How does a small helical protein hold on to a surface that changes its chemistry every few residues? The site on this target, a bacterial DUF4258 domain-containing protein, offered a helix rich in positive charge, strands bearing hydrophobic and aromatic side chains, and loops dotted with acids. A 93-residue minibinder faced all of them with its second and third helices.

Target sequence: MTAKQWPAWWAWELELSPHLAKRMVDRGFTEVELRRMLEYAQGHESDVVEGRFVVAVRHAGRPWEVIVEPDGERRLLVVVTAYPVERDTP

Starting binder: SREARRQALLRLARDVLRLLRKYAEKQGSPEAAKILKKAERPAQVAPSWTVEDALDNIARLLDIAGALAKVSSFRPEIERKVRALRARFKRLS

Computed backbone of the complex, before any changes:
Amino acid sequence: MTAKQWPAWWAWELELSPHLAKRMVDRGFTEVELRRMLEYAQGHESDVVEGRFVVAVRHAGRPWEVIVEPDGERRLLVVVTAYPVERDTP
Amino acid sequence: SREARRQALLRLARDVLRLLRKYAEKQGSPEAAKILKKAERPAQVAPSWTVEDALDNIARLLDIAGALAKVSSFRPEIERKVRALRARFKRLS
């Protein structure tokens, strides 16, 4: 059975971009909450921007997308940005 | 003012989306369509954006426009327009 598997970079240490850090302050959510969102991530896919991935997550009952960029030289997973997306209509 | 800046950012977001729609439609490829669809998810909430939301989402949209350029027959034209939009974004940031 081939199940969806997370790539090796999923286990790398997170680095929050300055942009994301600013957004977390603005929106009032913490690194702990971000890590929880990622821990329960529902899937990932390659982003249209080369080298990045879109991680489908949930936060506060809403769907969100988290954009990540693995940095192989430093073995860090850079969290580029995160934003809520529209809920599916009923 | 803060509201004037917010409105200028919303106009910028719409301009980046217009560029994306125009060139994705001209290109007409499945790759371009996929890229356009990615841009439209953040934009679904644009009218409710704060200044901070707009800053985040415009940065994302500009990155997506760069990705469209790389798969487009219109690459030099798109890159010129994206550079102008990035300069405008920097002034509003």

Every structure and binding outcome here was computed, and none was measured. Each mutant was built on the current lead, the best design up to that point, and compared with it.

## Mutant 1: E52D

E52D shortened a glutamate on the binder's third helix that only grazed the target's R23 and D26. Predicted binding moved upward, and the mutant became the current lead.

The aspartate formed a salt bridge and a backbone hydrogen bond with target R23 and packed against R23 and R27. The shorter acid seemed to fit these arginines better, enough to outweigh the like charge of target D26 nearby and lost contacts with target H19 and V85.

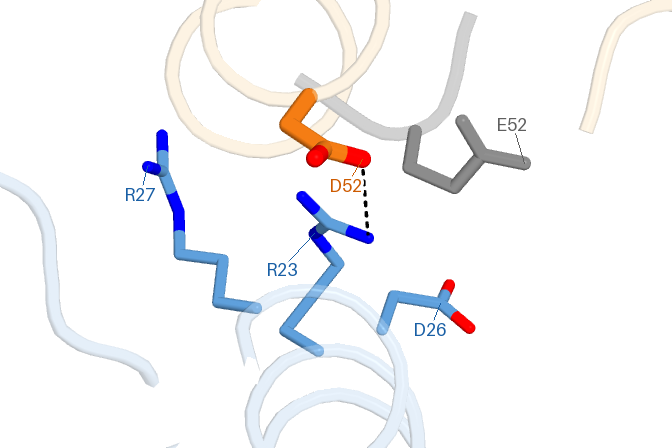
E52D near target R23, D26 and R27, with the old side chain in gray, the new one in orange and target residues in blue. Each close-up shows one of several predicted models, with close polar atoms joined by dashes; only those that persist from model to model count as bonds in the text.

## Mutant 2: N57M

N57M replaced a third-helix asparagine that just brushed the target's Y83. The variant's predicted affinity stayed about level, so the lead was unchanged.

Methionine did pack against Y83, as a flexible hydrophobic chain readily can on an aromatic ring. That contact may have been worth no more than the polar amide it replaced.

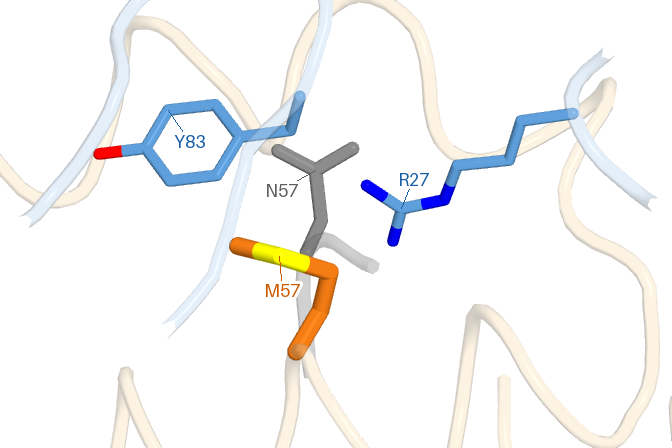
N57M with target R27 and Y83.

## Mutant 3: A67E

Binder A67, farther along the third helix, rested against the target's V48 and V49. A67E rendered the binder far less potent in the predictions and was dropped.

No reliable bound structure emerged, leaving no new contacts to inspect. A plausible explanation was that a space beside two valines suited a methyl group but could not accept a larger, charged side chain that needed water around it.

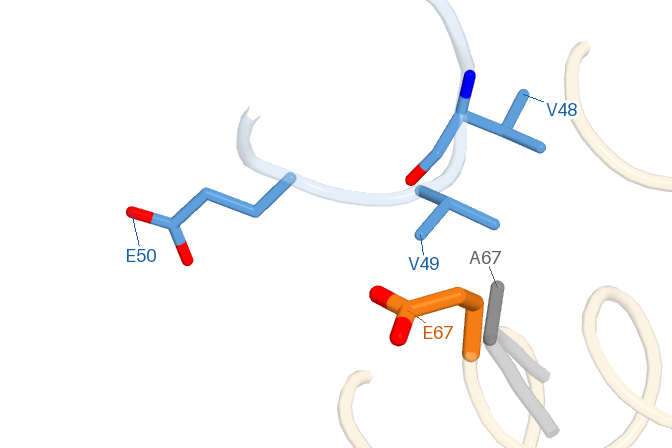
A67E beside target V48, V49 and E50.

## Mutant 4: D63P

D63P put proline in the third helix, in place of an aspartate that formed a salt bridge with the target's R52. Computed binding fell steeply, and the mutation was discarded.

The binder could not be placed on the target with confidence. Proline removed the charge, and it also lacks the backbone NH that a helix uses for hydrogen bonding. Either could have been responsible.

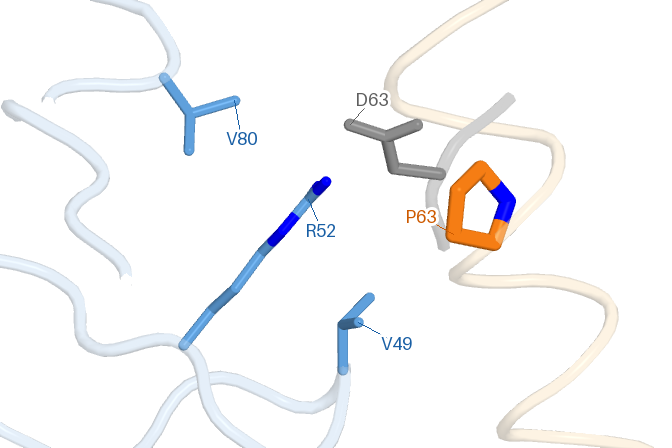
D63P with target V49, R52 and V80.

## Mutant 5: R60L

Binder R60, also on the third helix, made a salt bridge with target D47, hydrogen-bonded to Y83 and packed against I67 and Y83. With R60L, the variant's predicted affinity decreased, and the lead kept its arginine.

The modelled complex was too uncertain to read. Leucine could in principle have served the hydrophobic neighbors, but it had no polar group to offer D47.

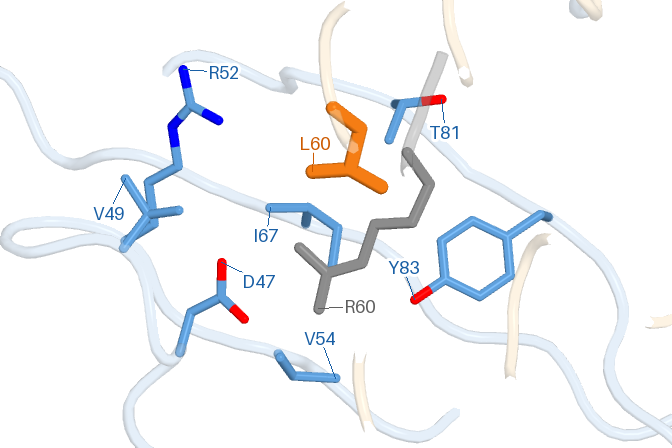
R60L among target D47, I67, Y83 and their neighbors.

## Mutant 6: R60M

R60M gave the same position a longer, unbranched side chain, again replacing the arginine that linked target D47, I67 and Y83. This was predicted to make the binder less potent, and it was set aside.

Again there was no dependable pose. Taken with leucine, methionine suggested that hydrophobic packing alone was insufficient here, and that a polar tip able to engage D47 mattered.

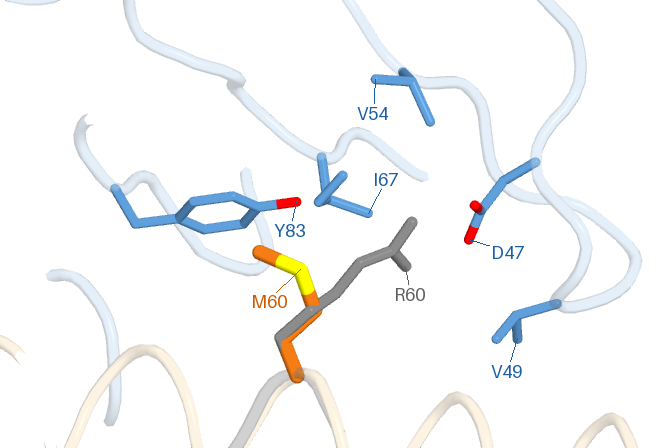
R60M laid onto the earlier design's pose, with target D47, I67 and Y83.

## Mutant 7: K38R

On the binder's second helix, K38 paired with target E45 and packed against V48. For K38R, the predicted direction of binding was upward. It joined E52D in the current lead.

Arginine formed salt bridges with target E45 and E65 and packed on V48 and V54. Its broad guanidinium group probably spanned the acids more easily than lysine's compact amine. Nearby, binder R41 and Q44 gained contacts with target E65, V85 and E86, although the third helix lost some with R23 and R27, including binder D52's salt bridge.

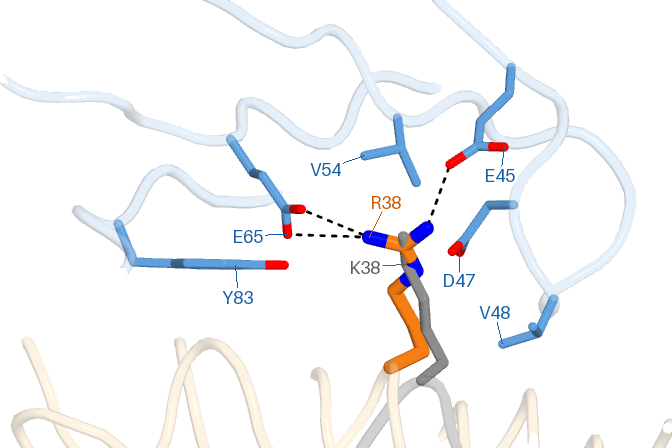
K38R with target E45, V48, V54 and E65.

## Mutant 8: L55F

L55F enlarged a third-helix leucine that lay against the target's H19. The variant's computed affinity went down, so leucine stayed.

Phenylalanine made no consistent contact with the target, and new packing between binder A67 and target V48 did not make up the difference. Aromatic rings can stack on histidine, but this rigid one apparently could not adopt a suitable angle.

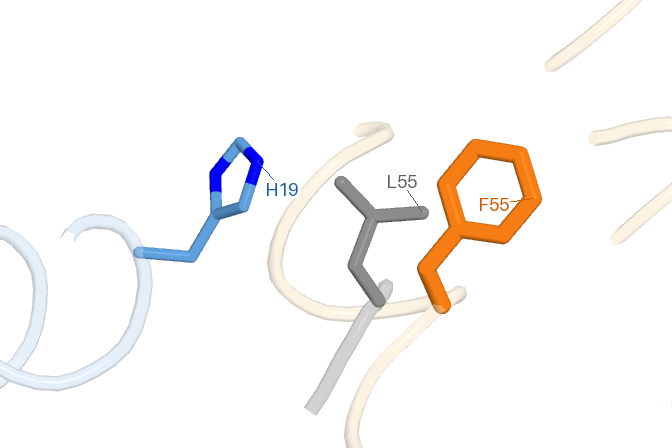
L55F next to target H19.

## Mutant 9: P42M

Binder P42 sat in the second helix, packed against the target's Y83. P42M left the binder about equally potent in the predictions and was not carried forward.

Methionine kept the Y83 contact while its surroundings shuffled. Binder R60 gained contacts with Y83, for example, and binder R38 lost its packing on target V48. A hydrogen bond to the backbone of target E86 passed from binder Q44 to R41. These exchanges appeared to cancel out.

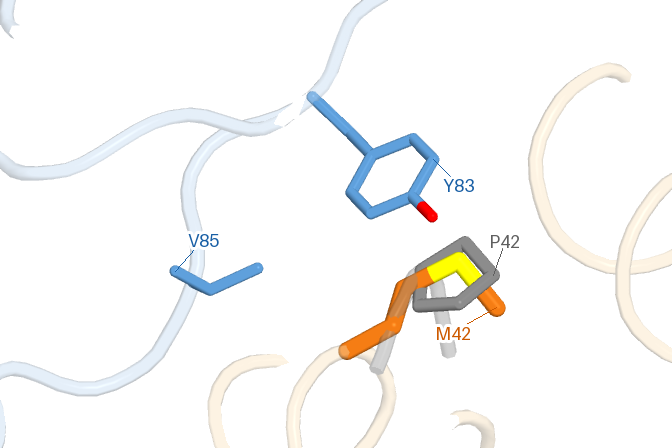
P42M with target Y83 and V85.

## Mutant 10: D56Q

D56Q swapped a third-helix aspartate, which packed against target R23 and formed a salt bridge with it, for a longer, neutral amide. Predicted binding declined, and the lead stood.

Glutamine touched more of the target, packing on L20, R23 and T81 and hydrogen-bonding to R23 and T81. The salt bridge was gone, however. Lost charge, added length or both could have outweighed the wider contact.

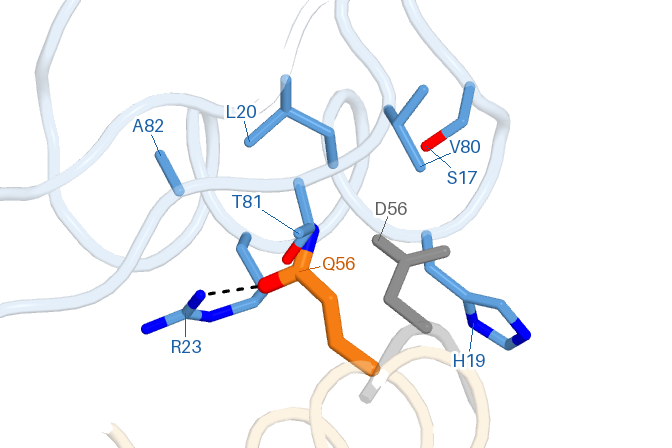
D56Q with target L20, R23 and T81.

## Mutant 11: P42V

P42V replaced the binder's proline against target Y83 with a hydrophobic residue of similar size. The variant's predicted affinity dropped, and proline was retained.

Valine still packed on Y83, so the local contact did not explain the result. Elsewhere, binder D52 regained its salt bridge to target R23 as D53 lost its own, and binder Q44 lost its hydrogen bond to target E86. Valine's branching close to the backbone may have nudged the helix in a way methionine did not.

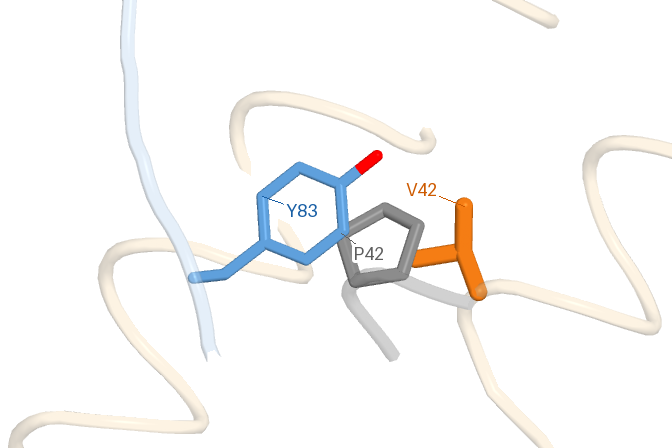
P42V against target Y83.

## Mutant 12: K70E

K70E reversed the charge of a third-helix lysine that had no lasting contact with the target. It was predicted to make the binder neither appreciably more nor less potent, and the lead stayed as it was.

The glutamate ended up near target E50, another acid. At this margin of the interface, water probably screened the repulsion.

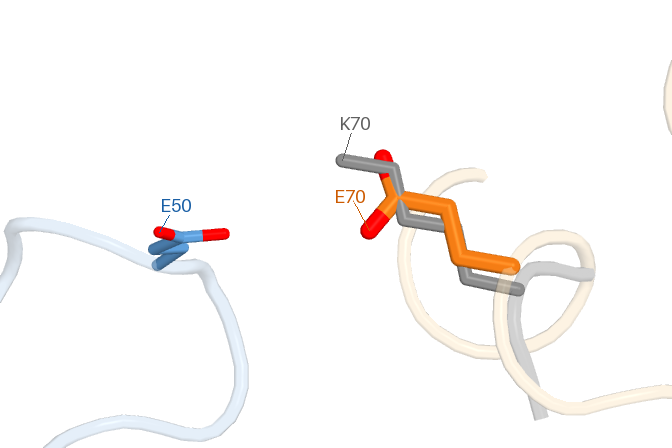
K70E near target E50.

## Mutant 13: R41W

Binder R41, on the second helix, formed a salt bridge with target E65 and packed against E65 and V85. R41W sent computed binding sharply downward and was rejected.

Tryptophan found packing on target Y83, P84 and V85, but gave up the salt bridge. Binder P42 also lost target Y83, and binder Q44 lost E86. The bulky ring seemed to have gained its contacts by displacing its neighbors.

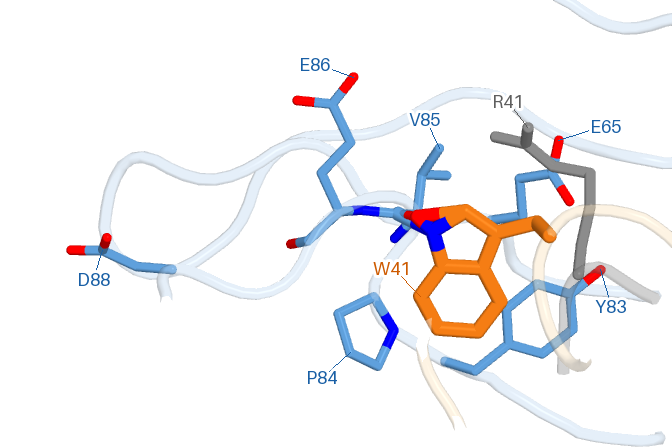
R41W with target E65, Y83, P84 and V85.

## Mutant 14: P42E

P42E introduced a charge where the binder's proline met the ring of target Y83. The variant's predicted affinity fell by a large margin, and it went no further.

No credible complex was obtained. Glutamate fared worse than either hydrophobic replacement, which suggested that this position needed a nonpolar surface against the tyrosine, with shape deciding among the nonpolar options.

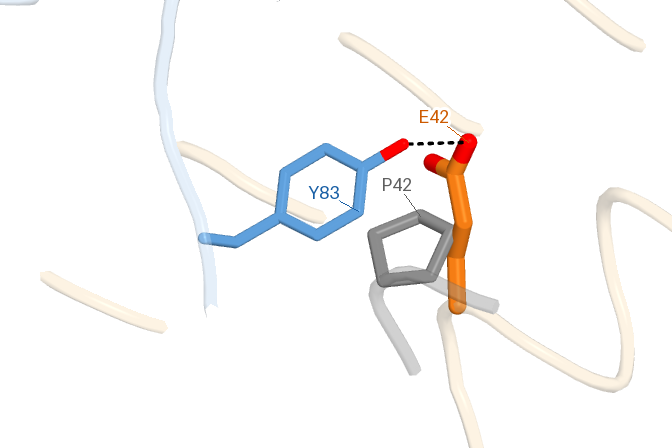
P42E beside target Y83.

## Mutant 15: N57D

In the current lead, binder N57 made only glancing contact with target R23, T81 and Y83. N57D, which kept the shape and added a negative charge, rendered the binder much less potent by prediction. The asparagine remained.

Aspartate held no stable contact with the target, and binder Q44 lost its hydrogen bond to the backbone of target E86. Those changes hardly explained so large a drop. Since methionine had been tolerated, the likely cost was a partly buried charge without a partner.

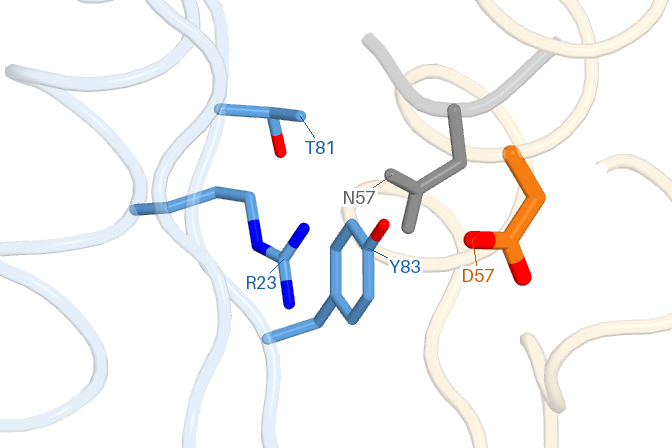
N57D with target R23, T81 and Y83.

## Mutant 16: D56E

D56E lengthened the binder aspartate that packed and paired with target R23, while preserving its charge. The predicted trend in binding was downward, so the mutation was not kept.

Glutamate retained the salt bridge, hydrogen-bonded to target S17 and the backbone of L20, and packed on H19 and T81. The contacts alone gave no reason for a loss. Glutamine and glutamate both carry an extra methylene, though, pointing to length as the shared problem.

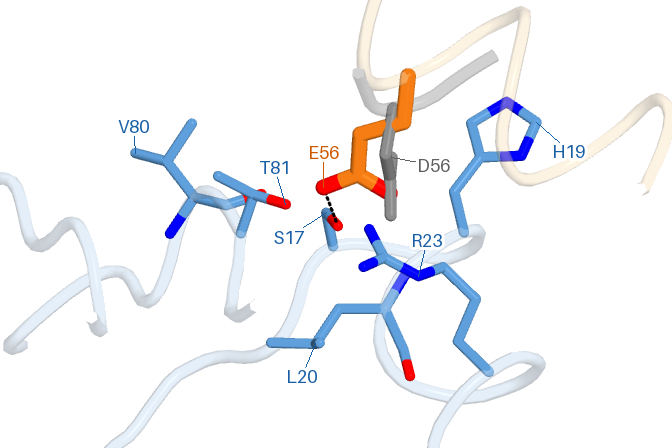
D56E with target S17, H19, L20, R23 and T81.

## Mutant 17: R60Y

In the current lead, binder R60 formed a salt bridge with target D47 and packed on I67 and T81, close to the like charge of target R52. With R60Y, the variant's predicted affinity increased greatly, and it became the lead.

Tyrosine hydrogen-bonded to D47 and packed against D47, I67, T81 and Y83. Binder R38 picked up a salt bridge to D47, while binder R41 and V45 gained packing on target Y83 and P84, respectively. Tyrosine probably succeeded by combining a broad ring with the polar tip that leucine and methionine lacked, while removing the repulsion from target R52.

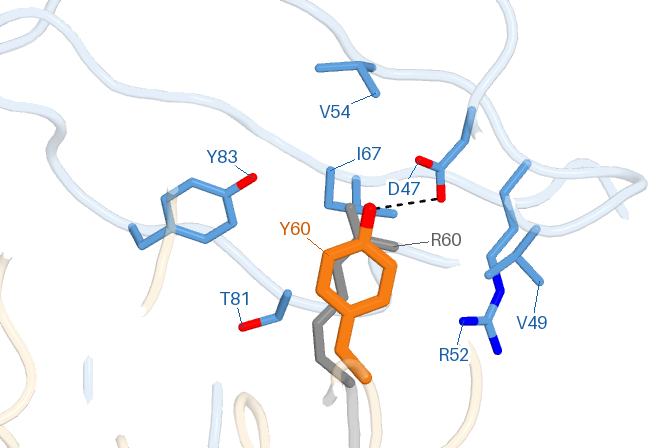
R60Y among target D47, R52, I67, T81 and Y83.

## What the target asked of a binder

The best design overall carried K38R+E52D+R60Y. It was predicted to bind far better than the starting binder, with a confidently modelled interface.

Final binder: SREARRQALLRLARDVLRLLRKYAEKQGSPEAAKILKRAERPAQVAPSWTVDDALDNIAYLLDIAGALAKVSSFRPEIERKVRALRARFKRLS

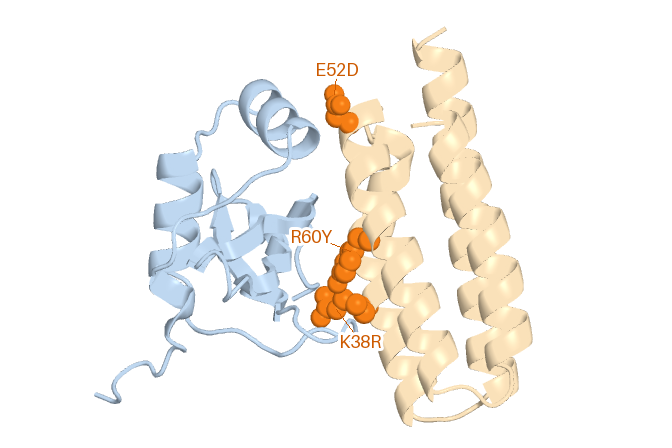
The final complex, with the target in pale blue, the binder in pale orange and the side chains changed from the start as orange spheres.

At the center, the predictions favored tyrosine at binder position 60, packing on the target's strands and hydrogen-bonding to its D47. On the second helix, they favored arginines at 38 and 41, facing the acidic patch of target E45, D47 and E65. On the third, they favored short acids at 52 and 56 beside target R23, with binder D53 pairing with target R23 and R27, and binder D63 with target R52.

Between those charges, the favored side chains were uncharged and modest in size: alanine at binder position 67 near the target's valines, leucine at 55 against H19, proline or methionine at 42 against Y83, and asparagine or methionine at 57. Binder I35 and I64 also covered target V48, though neither was varied.

The predictions argued against acids at binder positions 42, 57 and 67, valine at 42, proline at 63, large rings at 41 and 55, longer side chains at 56, and purely hydrophobic chains at 60. Across this site, they rewarded a match in length and polarity more reliably than simply touching more of the target.